Client: The target is a DUF479 domain-containing protein from Flavobacteriales.

Target sequence: MNYLGHLYFSDDNHALMLANLFGDFVKGKDLSAYHPSIQHGITLHRSIDKYIDSHPEVLRLLKILYPHLPKVSGIAVDLFFDHLLAKNWEQHHPQQLLDFLDLFYRSIDSNISGYTPEFQAMIQQLVRVNWISYYPRLDGLEKALHGVSSKISFPNELKNGIAVFNAYETEIISVFERFMTDARQHFNVSYSK

Starting minibinder: MSLFEKLKEEYTKELDDLFKEFDKDDDDDDRGEELRRLFRRLLSFLQFFFMVDDDFDRFFFNR

Predicted complex (target, then binder):
Amino acid sequence: MNYLGHLYFSDDNHALMLANLFGDFVKGKDLSAYHPSIQHGITLHRSIDKYIDSHPEVLRLLKILYPHLPKVSGIAVDLFFDHLLAKNWEQHHPQQLLDFLDLFYRSIDSNISGYTPEFQAMIQQLVRVNWISYYPRLDGLEKALHGVSSKISFPNELKNGIAVFNAYETEIISVFERFMTDARQHFNVSYSK
Amino acid sequence: MSLFEKLKEEYTKELDDLFKEFDKDDDDDDRGEELRRLFRRLLSFLQFFFMVDDDFDRFFFNR
Repeated sequence: MNYLGHLYFSDDNHALMLANLFGDFVKGKDLSAYHPSIQHGITLHRSIDKYIDSHPEVLRLLKILYPHLPKVSGIAVDLFFDHLLAKNWEQHHPQQLLDFLDLFYRSIDSNISGYTPEFQAMIQQLVRVNWISYYPRLDGLEKALHGVSSKISFPNELKNGIAVFNAYETEIISVFERFMTDARQHFNVSYSK
Repeated sequence: MSLFEKLKEEYTKELDDLFKEFDKDDDDDDRGEELRRLFRRLLSFLQFFFMVDDDFDRFFFNR
């Protein structure tokens, strides 16, 4: 999972959402330089990634997709899952997706101090472009697959990912729903209605 | 050099290093798991660069 998945598993805590997204900017095991609340978000980020990478149904799906998306099946699954989460958002969270995002974006100025300039720049563009709002659309998924494919330095089939999504849609949805059920239980996610 | 261009240079190097690892043709599941983690981190930056560098607004608003 990528941006939306990490936001989803941050317990509706806007400071934790920001610290979770910061996890991609942090290398190494020594987190002692970060405030404990930021350490918590980085640890959560890494645990979400580890959980999906070790989930039996996800691993089975990756093996099924690998012949069609060699080397990039993991990227494709992450994009597929954020698309499905966004498309079916109301089944997973009581707020509308756009309201959920707007509340997070409005919280950024009060939480962003103390983060690196590079991270602040990325967050500023995330808010300005609001690319997560396009995740629910199939043409949004297609554009993301093509765009990411064009940024990878080696030959890859990721631009063909929309055809793979359509061909394996039932299996991808089945694995997504099982993963989400298990992940909500594992991370103790409970959103009141 | 802009902050955006500096980030792009760093992740271009990581992509090149990753490409060399795939060219070693190692199908070991442990190696594949490490590559998936690296790709997942890079996915966030690849989307960021795509959405900032490309004509994203033109693509989605010119339809």

All structures and binding outcomes here are computed predictions, not measurements.

What does the binder mutation R40→L do?

Consultant: Predicted binding is greatly reduced. R40, on the binder's helix 2, forms salt bridges with the target's D49, D53 and D78. With leucine, no reliable bound arrangement emerges, probably because a hydrocarbon cannot balance this acidic cluster. The starting design stays as the template, the best design so far.

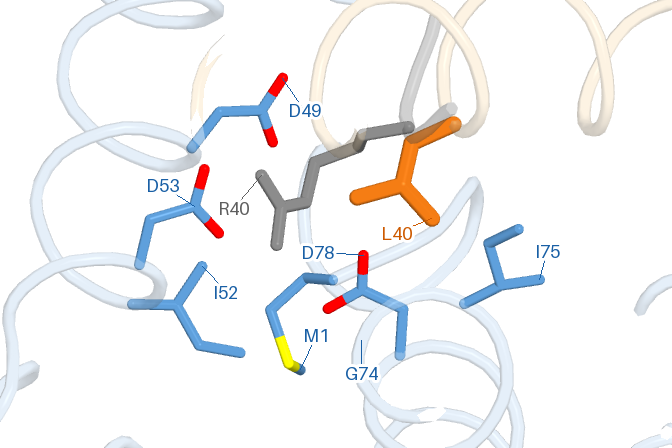
R40→L near target M1, D49, I52, D53, G74, I75 and D78, with the old side chain gray, the new one orange and target residues blue. In every panel, a dashed line is a polar contact in that particular model; the text counts only contacts that most of the models share.

Client: And R36→F + M51→I, both on helix 2?

Consultant: Predicted binding is essentially unchanged, so neither is kept. R36 only grazes the target, whereas phenylalanine rests against its D53 and G74. Isoleucine keeps methionine's contact with target W131 and adds V129. Binder R40 loses its bridge to target D49, which may offset the extra packing.

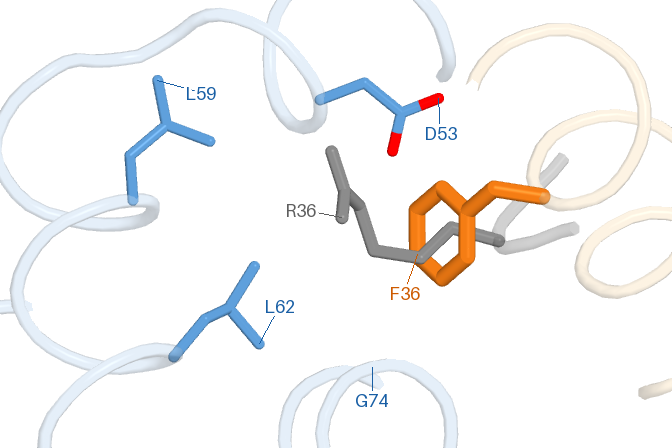
R36→F with target D53, L59, L62 and G74.

Client: What about S44→A?

Consultant: It reduces predicted binding. This helix 2 serine hydrogen-bonds to the target's N2 and D24 and has a backbone hydrogen bond with Y3. The alanine version cannot be placed with confidence, suggesting that the hydroxyl helps anchor the helix.

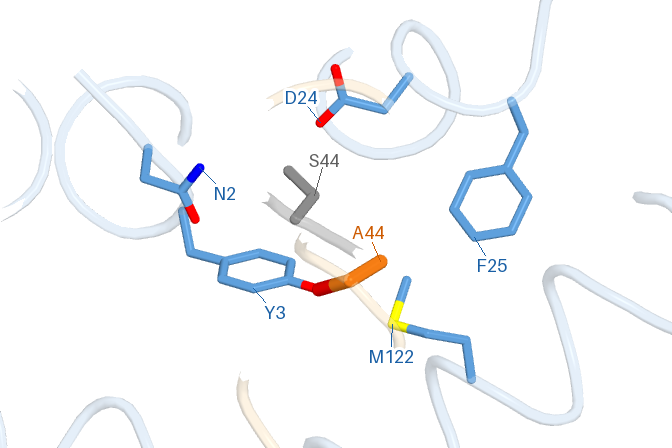
S44→A among target N2, Y3, D24, F25 and M122.

Client: How does R63→Y fare, at the binder's C-terminus?

Consultant: Predicted binding is reduced. The arginine has no persistent target contact, yet with tyrosine the complex becomes uncertain. The contacts do not explain this.

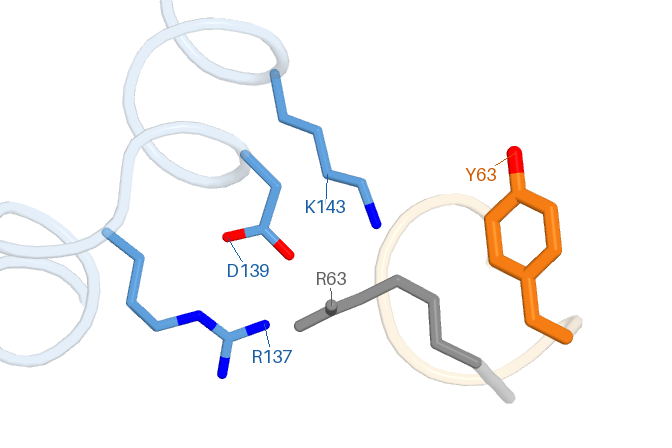
R63→Y with target R137, D139 and K143.

Client: What happens with F39→D on helix 2?

Consultant: This round leaves predicted binding about the same, and the template stands. Phenylalanine lies against the target's I75 and F154, while aspartate only brushes K71 and I75. New contacts elsewhere, including binder D26 with target K71, may compensate.

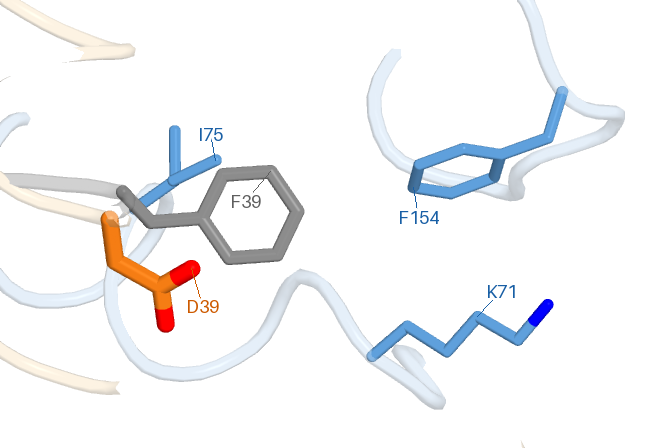
F39→D beside target K71, I75 and F154.

Client: And R37→Q + R40→Y on the same helix?

Consultant: Predicted binding is sharply reduced. R37 only skims target D53, but R40 bridges the acidic cluster, and the double mutant has no dependable placement. Neither mutation is isolated here, though both tyrosine and leucine at 40 fit a need for positive charge.

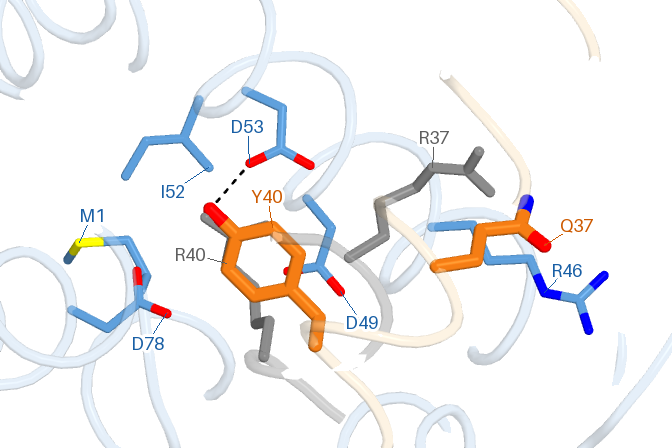
R37→Q + R40→Y with target M1, R46, D49, I52, D53 and D78.

Client: What comes of F19→I + V52→I?

Consultant: The pair reduces predicted binding. In the template, F19 on helix 1 touches target F154, and V52 on helix 2 touches target Q125. The mutant's position is too uncertain to read new contacts, and either change could be responsible.

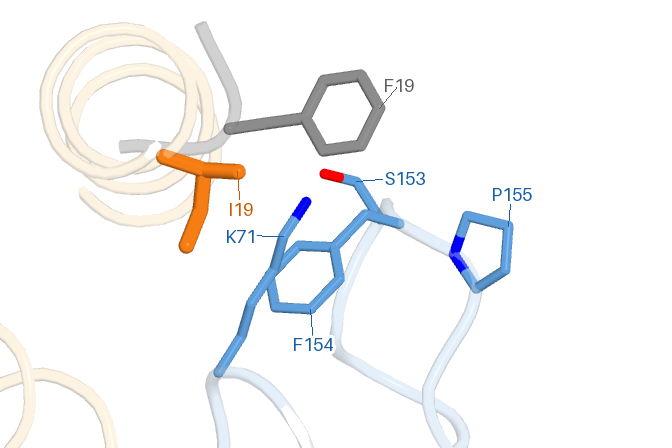
F19→I near target K71, S153, F154 and P155.

Client: How about Q47→L + F50→Y on helix 2?

Consultant: Predicted binding is improved, and both mutations enter the template. Glutamine hydrogen-bonds to the target's N2 and Y135. Leucine gives up those bonds, keeps the contact with Y3 and adds W131 and V148. At binder position 50, tyrosine stays against target G147 and K151 while trading packing on K143 for W131. Binder F48 and M51 also gain nonpolar contacts. Fuller hydrophobic packing plausibly outweighs the lost bonds, but the credit belongs to the pair.

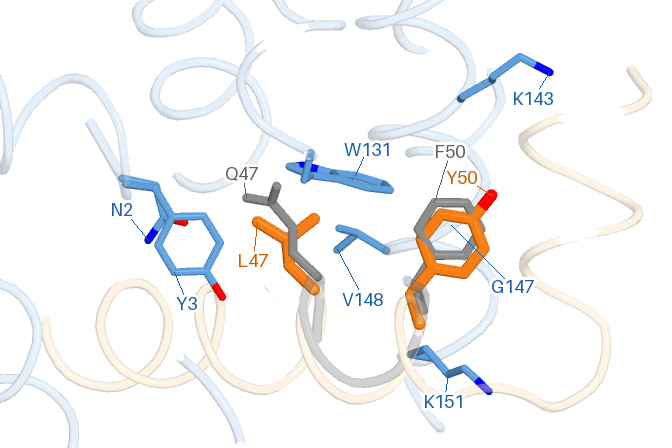
Q47→L + F50→Y among target N2, Y3, W131, K143, G147, V148 and K151.

Client: What does D16→L do to this template?

Consultant: It reduces predicted binding. The helix 1 aspartate hydrogen-bonds to target S153, which leucine hardly reaches and cannot bond with through its side chain. Binder D23 also loses its salt bridge to target K71, so polar contacts seem useful here.

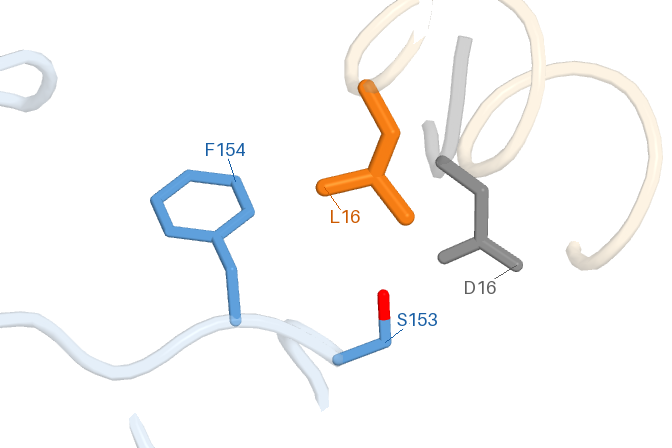
D16→L beside target S153 and F154.

Client: And L46→K + Y50→E?

Consultant: Predicted binding is heavily reduced. On helix 2, L46 nestles against the target's V148, K151 and I152, and Y50 against W131, G147 and K151. No credible complex emerges with the replacements, perhaps because burying charges against this largely nonpolar surface is costly.

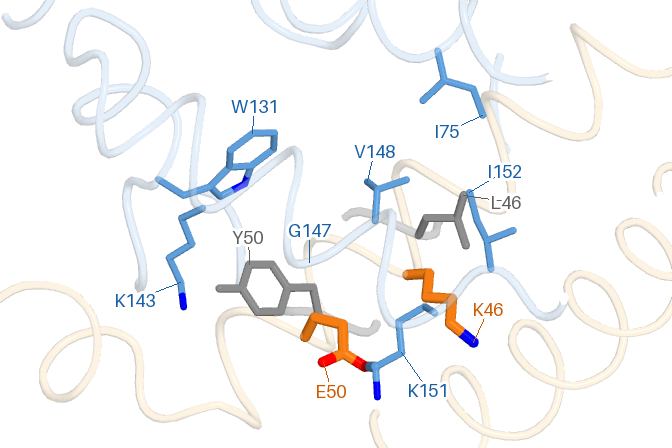
L46→K + Y50→E with target I75, W131, K143, G147, V148, K151 and I152.

Client: What about D23→F on helix 1?

Consultant: Predicted binding is reduced in this round. Aspartate pairs with target K71, whereas phenylalanine finds no lasting partner. The missing salt bridge is a likely cause, although packing also shifts along the binder's helix 2.

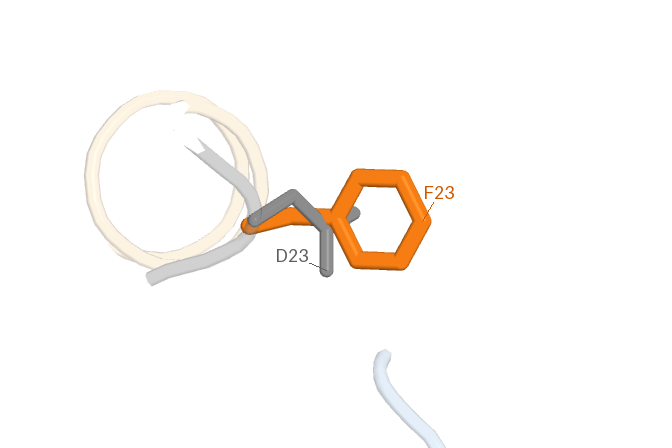
D23→F, with the old binder laid onto the new pose and no target residue close enough to draw.

Client: How does F45→W + F60→M turn out?

Consultant: Predicted binding holds roughly level, so the template is retained. On helix 2, phenylalanine contacts target D24 and F25; tryptophan keeps F25, reaches E118 and hydrogen-bonds to the backbone of D24. On helix 3, methionine preserves F60's contacts with target W131, Y134 and K143. Both sites appear to accept another bulky hydrophobic residue.

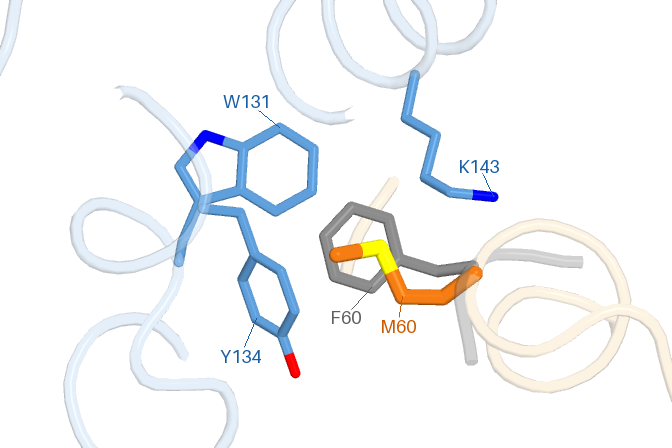
F60→M against target W131, Y134 and K143.

Client: And L7→I + E10→K on helix 1?

Consultant: Together they reduce predicted binding. Position 7 touches target E118 either way, while the charge reversal at 10 swaps a salt bridge with target K27 for one with E118. Binder D16, L46 and L47 lose contacts with target S153, I152 and W131 respectively, which may outweigh new packing along helix 1.

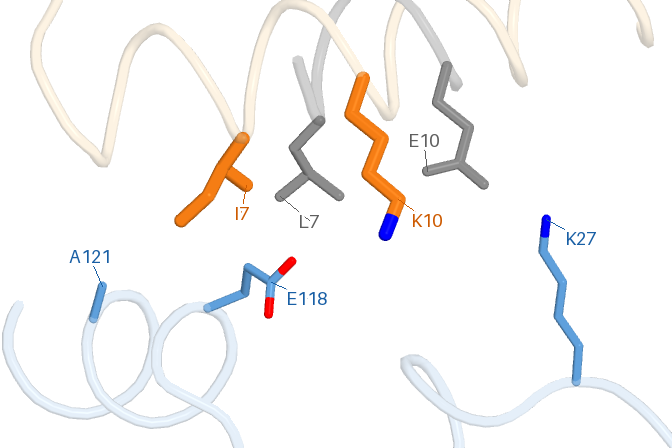
L7→I + E10→K with target K27, E118 and A121.

Client: What does F19→D do?

Consultant: Predicted binding is greatly improved, and the mutation joins the template. Phenylalanine leans on the target's K71 and F154; aspartate still touches F154 but forms a salt bridge with K71. Binder R41 also gains a hydrogen bond to the backbone of target D24. Charge pairing probably suits this site better than hydrophobic bulk, and the earlier isoleucine could not supply it.

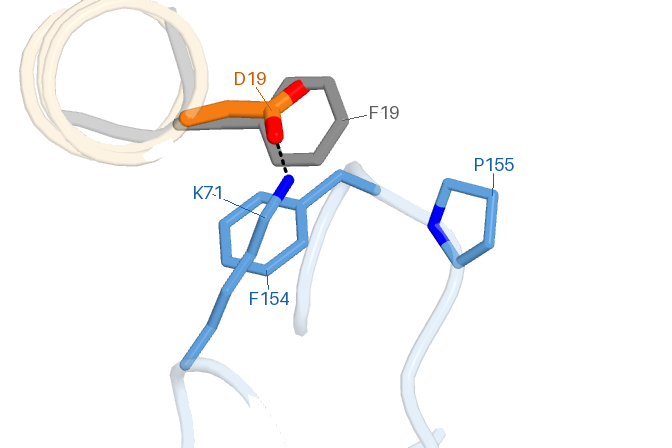
F19→D beside target K71, F154 and P155.

Client: What happens with R41→I + F60→D?

Consultant: Predicted binding is strongly reduced. On helix 2, isoleucine still touches target D24 but loses arginine's hydrogen bond to that backbone and its contact with K27. On helix 3, F60 covers target V129, W131, Y134 and K143, whereas aspartate merely grazes K143. Stripping that hydrophobic cover, which methionine largely preserves, could be costly, but the two mutations' effects cannot be separated.

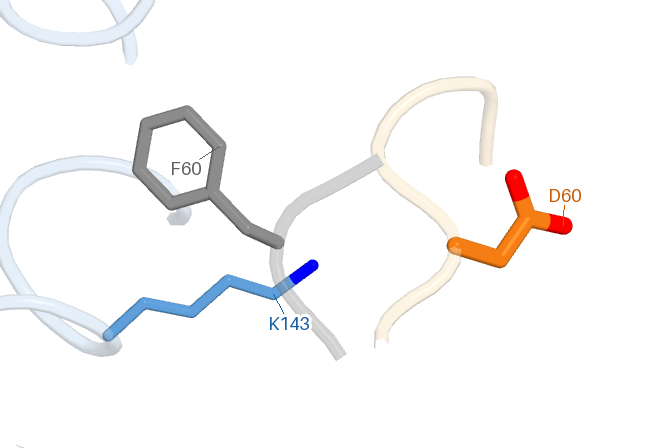
F60→D near target K143, with the old binder laid onto the new pose.

Client: And E14→A + E33→P?

Consultant: This pair leaves predicted binding much reduced. Alanine removes a helix 1 salt bridge to target K27. E33 has only faint contact with target D53 and S54, and proline has no steady contact, but it might distort helix 2. The links from binder D16 to target S153 and binder D19 to target K71 also disappear. Either mutation may contribute.

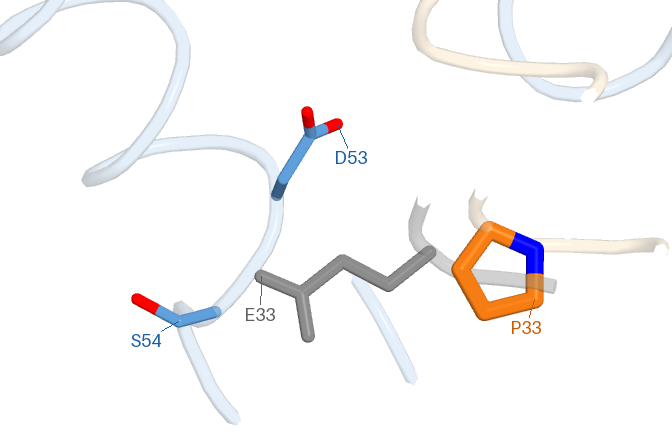
E33→P near target D53 and S54.

Client: Which design is best overall?

Consultant: The template carrying F19→D + Q47→L + F50→Y. Its modelled interface is confident, and its predicted binding is greatly improved over the start.

Final sequence: MSLFEKLKEEYTKELDDLDKEFDKDDDDDDRGEELRRLFRRLLSFLLFFYMVDDDFDRFFFNR

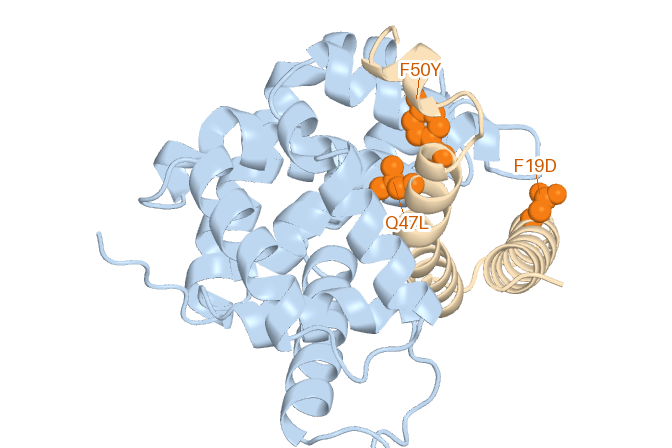
The whole final complex, with the target pale blue, the binder pale orange and the side chains that differ from the start as orange spheres.

Client: So what does this target want from a binder?

Consultant: The predictions favor a helix 2 that combines polar anchors with hydrophobic packing. Binder position 40 suits arginine, facing the target's acidic D49, D53 and D78, and 44 suits serine, bonding to N2 and D24. Binder L46, L47 and Y50 cover the surface around target W131 and V148, and a bulky hydrophobic residue at 60 extends that cover, though this evidence comes from paired mutations.

On helix 1, the predictions favor acidic side chains: D19 and D23 for target K71, D16 for target S153, and possibly E14 for target K27.

They argue against removing the anchors at 40 and 44, making 16 or 23 hydrophobic, or placing tyrosine at 63. Less certainly, they disfavor charges at 46, 50 and 60, losing arginine at 41, and proline at 33.